Q: An arginine on one of the target's strands has the binder's aromatic rings and an aspartate gathered around it. What are these two proteins?

A: The target is a LIM zinc-binding domain-containing protein from Ecdysozoa, possibly just one domain of it, and its partner is a 75-residue minibinder. The structures are computed, and every outcome comes from a prediction of the interface, not a measured affinity.

Q: Here is the target: MDQVYHIRCFRCSICNRMLQGLPFYALDGKPYCEDDYLNTLEKCCVCNRPILDRILRATGKPYHAECFTCTVCGKGLEGIPFTVDSGNQIHCIEDFNKKFAPRCSVCDKPIIPEPNQPNTVRVVALDRNFHVSCYKCEDCGLLLSSQAEGRGCYPLDEHILCRNCNARRVRQLTASVC

And the starting binder: GIVEYPPNMYFVFYDDADDKEIERFANRILRQPVDREGRIEMLRWQIRYLEEFKDYPSAQKYIEALRRLLRRLEA

The predicted pose of the binder on its target:
Amino acid sequence: MDQVYHIRCFRCSICNRMLQGLPFYALDGKPYCEDDYLNTLEKCCVCNRPILDRILRATGKPYHAECFTCTVCGKGLEGIPFTVDSGNQIHCIEDFNKKFAPRCSVCDKPIIPEPNQPNTVRVVALDRNFHVSCYKCEDCGLLLSSQAEGRGCYPLDEHILCRNCNARRVRQLTASVC
Amino acid sequence: GIVEYPPNMYFVFYDDADDKEIERFANRILRQPVDREGRIEMLRWQIRYLEEFKDYPSAQKYIEALRRLLRRLEA
Repeated sequence: MDQVYHIRCFRCSICNRMLQGLPFYALDGKPYCEDDYLNTLEKCCVCNRPILDRILRATGKPYHAECFTCTVCGKGLEGIPFTVDSGNQIHCIEDFNKKFAPRCSVCDKPIIPEPNQPNTVRVVALDRNFHVSCYKCEDCGLLLSSQAEGRGCYPLDEHILCRNCNARRVRQLTASVC
Repeated sequence: GIVEYPPNMYFVFYDDADDKEIERFANRILRQPVDREGRIEMLRWQIRYLEEFKDYPSAQKYIEALRRLLRRLEA
């Protein structure tokens, strides 16, 4: 009797299963079976699987690095800037601007600041949006501005016109009626 | 006209970052193609964002590094 001198039962600290011959983990000096160890880890909010590596934090949530991607283009966002929409969807800056920035009625491109500019100006006329540089007479191309007297928009039939081109079109319309 | 600003921009952070990784994180903000005022605003927004994570061990280290940089830019 017996070399069986209190062989310590090597058991999971949570479920008490025997761990001899099984994969196990040690955490703070206590053994765990693989399943219970994985259940102690934070789970990626995208794939719902345990994060065994480094945890990325964004939007109040944990992520795998490979799961932190733009919702539109799928590019990885580790180390590059991102933003969120009102529904907390993750976007790279480029796709956010394409999706949500007001668009110029002339060039159909987003109205966003140029590189090295903190802001830009959006011109609104006839419920349409314009870059400052795109706010031109549709007939002659004269750059319009509300800042200079007589240089603003003189609309006709939903067209953005300068004073002279508005007057020309009005004359043409009144001549054909008569 | 209506003045348009870029969206709030953020960068992810790691729970276990060391001091060199935190400095590289701060330098990514400096490398963004914005002027000095834009960098100041990005730093302020990133700090405010990180304060939502203040209970995580690394977040305070990030916040302290970014605040040091912000003070230098505002001086």

How is the binder arranged?

A: An opening strand and a long loop run along the target, followed by helices. Each trial mutates the reference, meaning the best binder so far, and is compared with it.

Q: What does P7I do, early in the long loop?

A: Predicted binding is essentially unchanged. Pro7 rests on the target's Phe96, and isoleucine also reaches its Thr83 and Pro113. The extra packing brings no clear benefit, so proline stays.

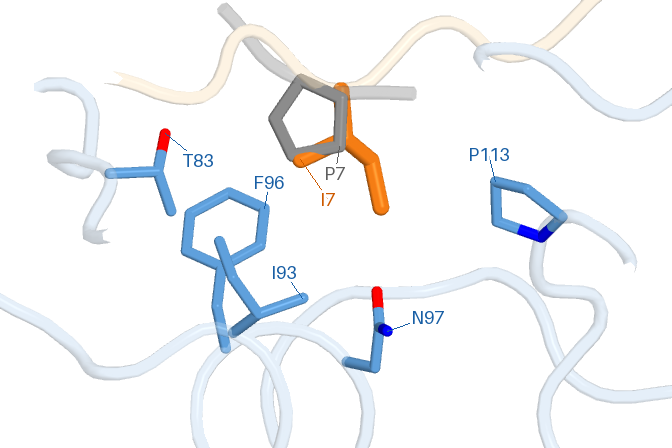
P7I near the target's Thr83, Phe96 and Pro113, with the old side chain gray, the new one orange and target residues blue. Throughout, dashed lines are the polar contacts of just the one model drawn; the discussion ignores those that don't recur across predictions.

Q: And E21K, in the first helix?

A: The predicted effect is negative. Glu21 forms a salt bridge with the target's Arg54, and lysine would put like charges together. Repulsion is a plausible cause, though the variant has no reliable placement to inspect.

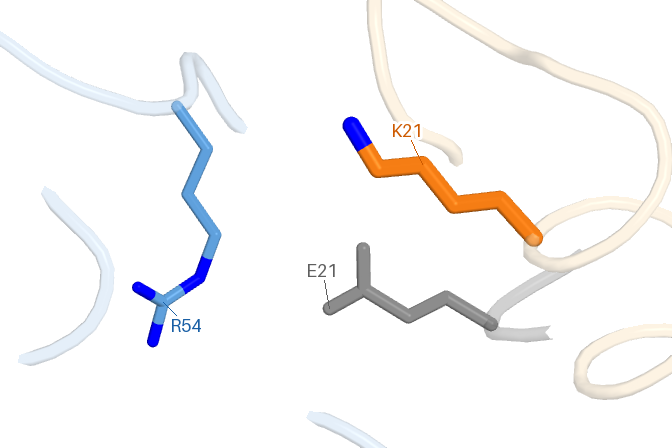
E21K beside the target's Arg54.

Q: What about N8M+V12N+A17P, all in the long loop?

A: Predicted binding is much weaker, and the binder's position becomes uncertain. In the reference, Asn8's backbone hydrogen-bonds to the target's Thr83, Ala17 grazes its Arg54, and Val12 nestles against its Leu56, Phe68 and Phe82. Polar asparagine may suit that oily patch poorly, but the three mutations cannot be separated.

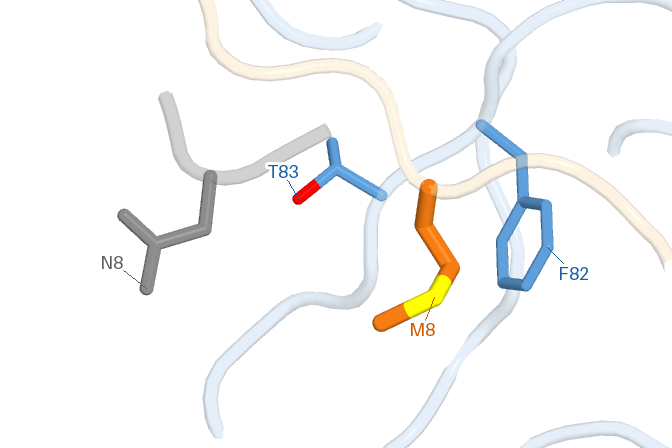
N8M, laid onto the earlier design's pose, near the target's Phe82 and Thr83.

Q: How does R28F fare, in the first helix?

A: It is predicted to impair binding. Arg28 lies against the target's Gly79, where a rigid ring might fit less easily than a flexible chain. With no dependable structure for the variant, that remains a guess.

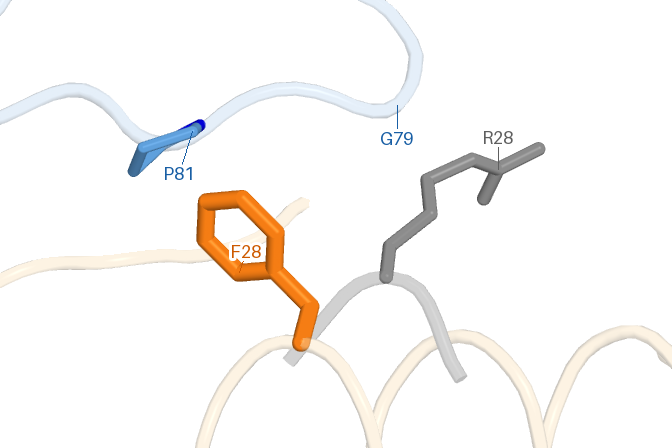
R28F near the target's Gly79 and Pro81.

Q: What follows from P6S, just after the strand?

A: It is predicted to stabilize the complex, and becomes the reference. Proline only brushes the target's Pro113 and Pro118, and serine only brushes its Pro118 and Asn119. The gains lie nearby: the binder's Val3 meets the target's Val124, while the binder's Tyr5 hydrogen-bonds to the target's Asn97 and packs against its Ala101. Removing proline's constraint may let the strand settle differently.

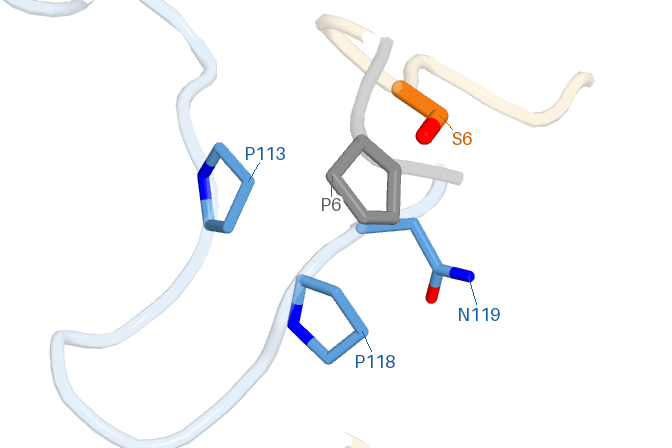
P6S near the target's Pro113, Pro118 and Asn119.

Q: And F11H, in the middle of the loop?

A: The variant is less likely to bind, by the model. Phe11 covers the target's Gly79, Ile80 and Pro81, whereas histidine keeps only Pro81, which the binder's Met9 now leaves. A smaller, more polar ring seems to cover this surface less well.

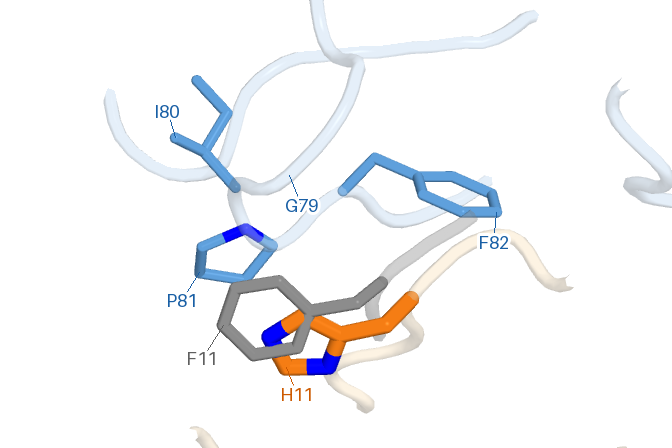
F11H against the target's Gly79, Ile80, Pro81 and Phe82.

Q: What does E4Q do in the strand?

A: Predicted binding is weaker. In the current reference, Glu4 hydrogen-bonds to the target's Asn119. Glutamine stays in contact without that bond, and the binder's Tyr5 loses the target's Ile112. The carboxylate may be the better acceptor here.

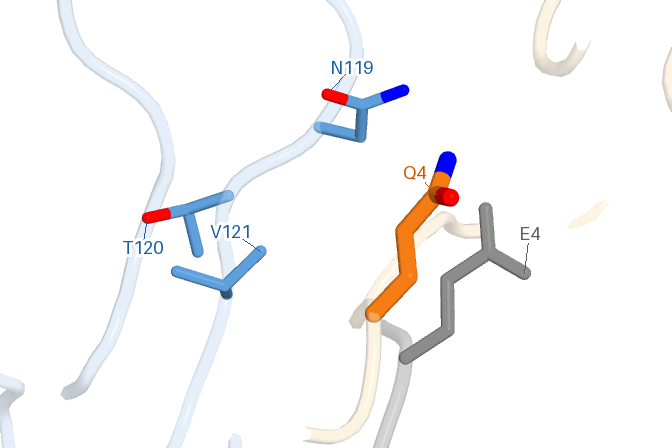
E4Q near the target's Asn119, Thr120 and Val121.

Q: Suppose the mutations are E4L+Y5H+Q32T, in the strand and first helix?

A: Together they are predicted to destabilize the complex. Leu4 cannot make the side-chain bond to the target's Asn119. His5 keeps a backbone bond to the target's Thr120 but loses tyrosine's bond to Asn97 and its packing across Ala101, Pro102, Ile112 and Pro113. Thr32 gives up a faint touch on the target's Pro81. Tyrosine looks the biggest loss, though it is not tested alone.

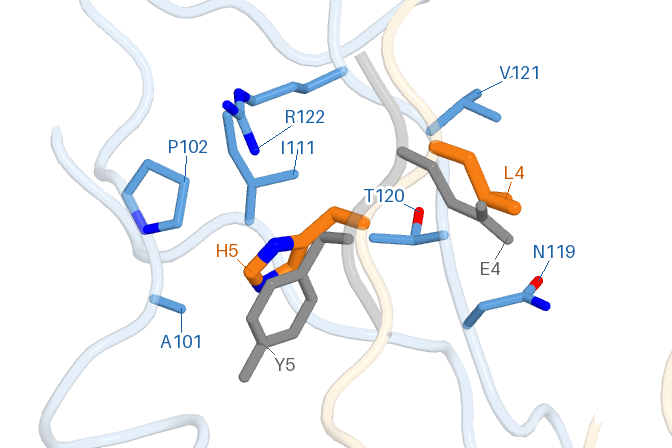
Y5H and E4L near the target's Ala101, Pro102, Asn119 and Thr120.

Q: What happens with F53Q, in the second helix?

A: The predicted effect is strongly positive, making this the new reference. Phe53 lies on the target's Thr59 and Gly60. Glutamine keeps the Gly60 contact and adds a hydrogen bond to its backbone. This exposed loop apparently suits an amide better than a ring with no polar groups.

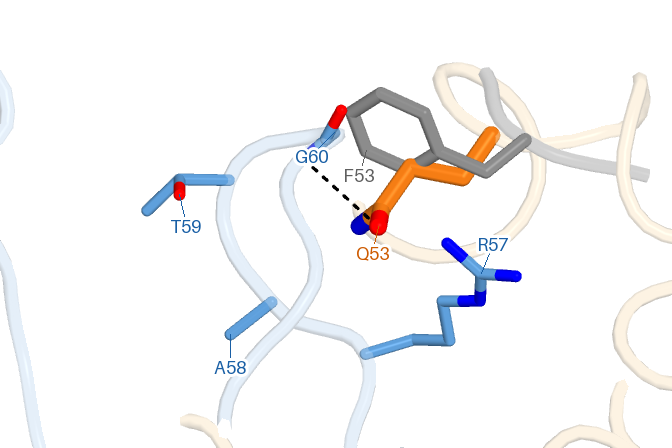
F53Q beside the target's Thr59 and Gly60.

Q: And I2V+V12A+D16S, along the strand and loop?

A: The prediction hardly moves, and they are not kept. Val2 retains the target's Val121 but not its Gln147. Ala12 still reaches the target's Leu56 and Phe68, losing Glu78 and Phe82, and Ser16 drops the salt bridge to its Arg54. New contacts from the binder's Tyr14 and Asp15 to the target's Ile55 may compensate.

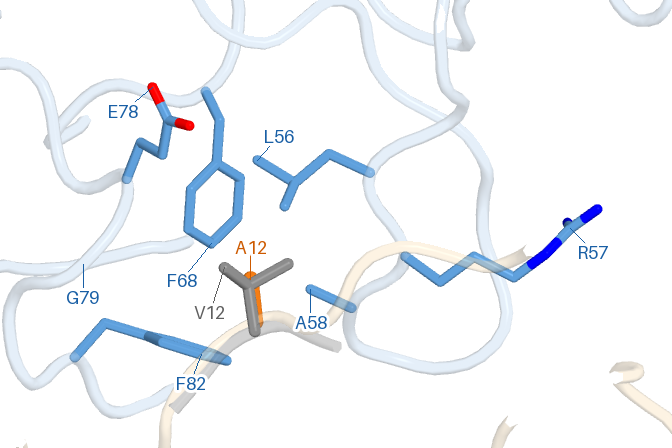
V12A near the target's Leu56, Phe68, Glu78 and Phe82.

Q: How about Y49M, in the second helix?

A: The predicted effect is neutral, so tyrosine remains. Tyr49 hydrogen-bonds to the backbone of the target's Thr59 and touches its Phe82, while methionine rests on its Ala58 instead. Nonpolar packing seems an adequate substitute.

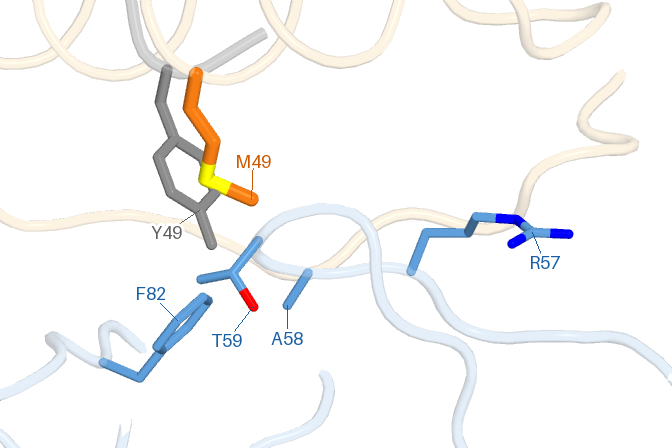
Y49M near the target's Ala58, Thr59 and Phe82.

Q: What of I2A+E4S+E41L, in the strand and second helix?

A: Predicted binding is about level, and the reference stands. The shortened side chains at 2 and 4 give up their hold on the target's Val121, Gln147 and Asn119. Leu41 keeps glutamate's contact with the target's Pro118 and adds Asn119, which the binder's Ser6 also meets. That may offset the losses, so Glu4's hydrogen bond is not indispensable.

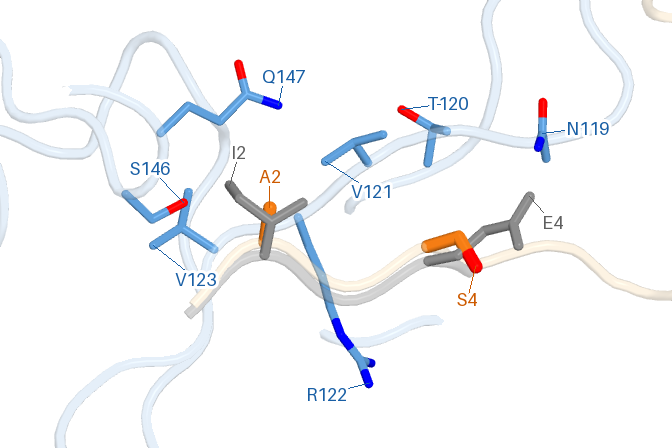
I2A and E4S near the target's Asn119, Thr120, Val121 and Gln147.

Q: And M42I, also in the second helix?

A: It makes no clear difference to the prediction and is left behind. Methionine skims the target's Pro118 and isoleucine sits more closely against it, but this small nonpolar contact appears to add little.

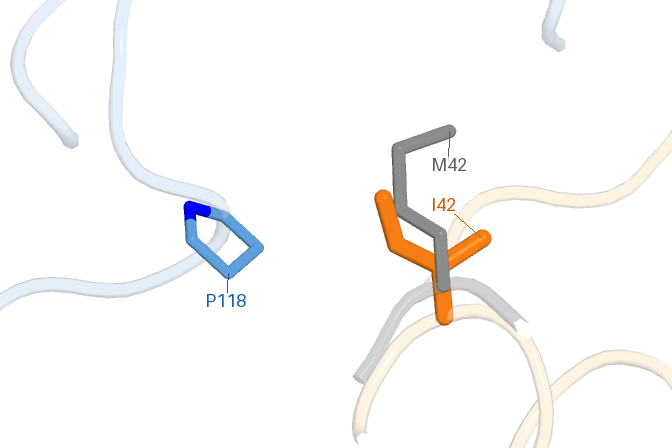
M42I beside the target's Pro118.

Q: What does D15F do, in the long loop?

A: The model expects it to impair binding. Asp15 forms a salt bridge with the target's Arg57, despite lying near its negatively charged Glu42. Phenylalanine packs against the target's Ile55 and Arg57 and bonds to Ile55 through the backbone, but the bridge is gone, as is the one from the binder's Asp16 to the target's Arg54. Charge pairing seems worth more here than added bulk.

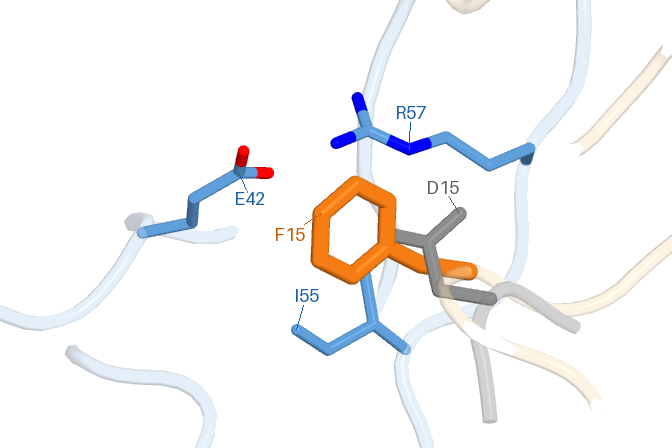
D15F among the target's Glu42, Ile55 and Arg57.

Q: And D15K+D35W+G38S, in the loops and second helix?

A: The variant is far less likely to bind, by the model, which cannot place it with confidence. Lys15 would bring positive charge to the target's Arg57. Trp35 replaces an aspartate that hydrogen-bonds to the target's Asn116 and Gln117, and Ser38 adds a side chain near its Pro118. Losing Asp15 fits the previous trial, but any of these could contribute.

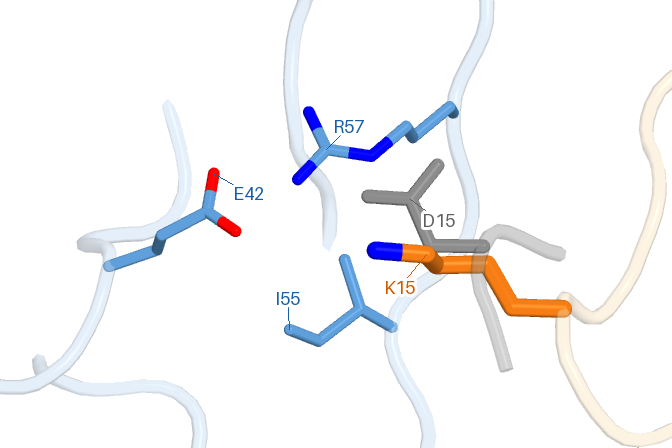
D15K near the target's Glu42, Ile55 and Arg57.

Q: What about P33Y, in the loop between the helices?

A: Its predicted effect is negative. Pro33 lightly touches the target's Pro115 and Asn116. Tyrosine instead lands on the target's Pro81, and the binder's Phe11 loses the whole stretch from Gly79 to Pro81. The new ring seems to displace a more useful one.

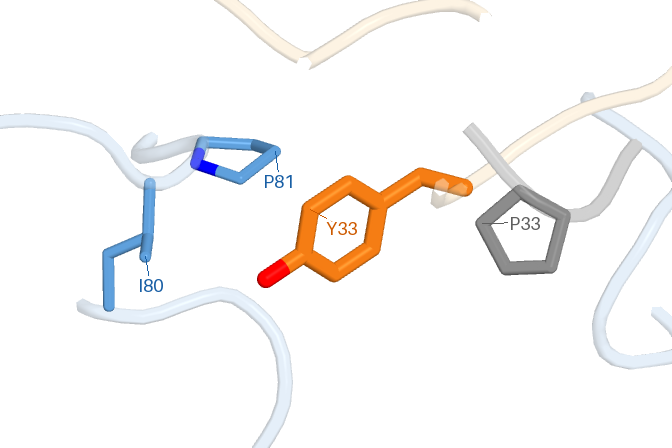
P33Y near the target's Ile80 and Pro81.

Q: How does M9Q+Y10G+V34R fare, across both loops?

A: It is predicted to destabilize the complex greatly, leaving no trustworthy arrangement. In the reference, Met9 packs on the target's Pro81 and Ile93, Tyr10 holds its Phe82 through packing and backbone bonding, and Val34 rests on its Asn116. Glutamine and arginine add polarity, while glycine removes a ring and loosens the chain. Their separate effects are unknown.

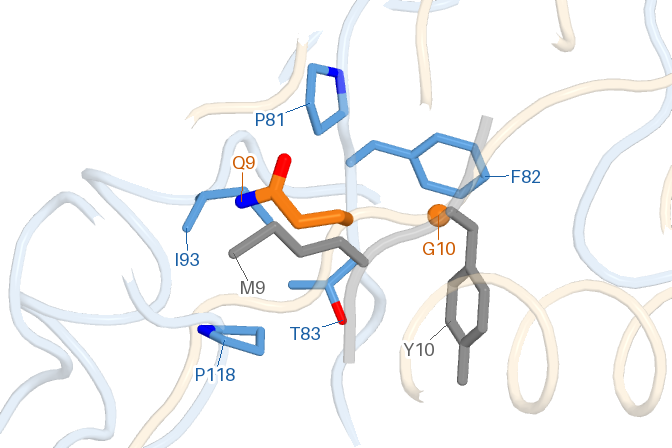
Y10G and M9Q, laid onto the earlier design's pose, near the target's Pro81, Phe82 and Ile93.

Q: And I2E+N8R+P33S, in the strand and both loops?

A: Predicted binding is stronger, and all three are kept. Glu2 preserves isoleucine's packing on the target's Val121 and Gln147 and adds a hydrogen bond to Gln147. Arg8 maintains the backbone bond to the target's Thr83, and Ser33, like proline, makes only glancing contacts. The binder's Val34 and Glu41 gain bonds to the target's Asn116 and Asn119, respectively, while some other contacts lapse. No single mutation can take the credit.

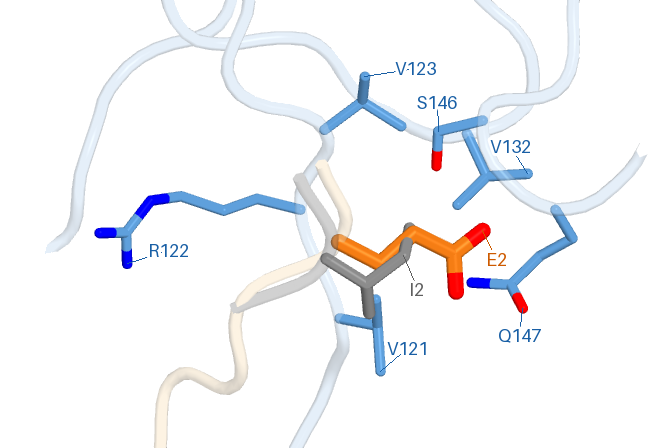
I2E near the target's Val121, Ser146 and Gln147.

Q: Which design comes out best overall?

A: The one carrying I2E+P6S+N8R+P33S+F53Q. Its interface is modelled with confidence, and its predicted binding is far stronger than the starting binder's. Its sequence is: GEVEYSPRMYFVFYDDADDKEIERFANRILRQSVDREGRIEMLRWQIRYLEEQKDYPSAQKYIEALRRLLRRLEA

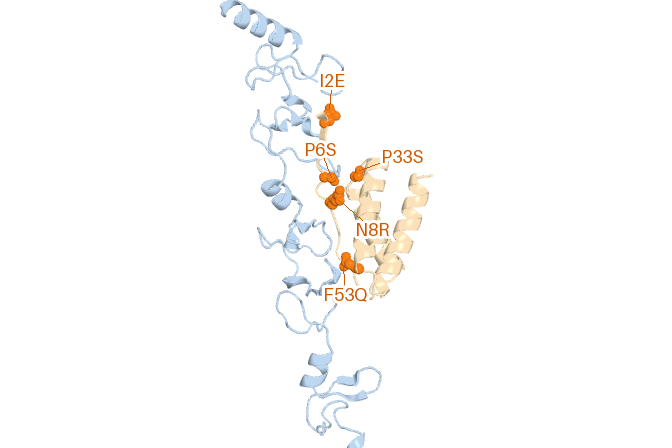
The final complex, with the target pale blue, the binder pale orange and side chains that differ from the start as orange spheres.

Q: So what does this target want from a binder?

A: The predictions favor an extended chain with backbone bonds from binder positions 1, 3, 5, 10 and 13 to the target's Val124, Arg122, Thr120, Phe82 and Arg57. Along it, they favor tyrosine at 5, phenylalanine at 11 and a small nonpolar residue at 12. Met9 and Tyr10 look worth keeping, although, like Tyr5 and Val12, they change only in combinations.

They also favor acids at binder positions 15 and 21, facing the target's Arg57 and Arg54, glutamine at 53 to bond with the backbone of its Gly60, and serine over proline at 6. Glutamate is preferred to glutamine at 4, while positions 2, 7, 42 and 49 allow some latitude.

The changes to avoid, by these predictions, are positive charge facing those two arginines, histidine in place of the rings at 5 and 11, and new aromatic bulk at 15, 28 or 33.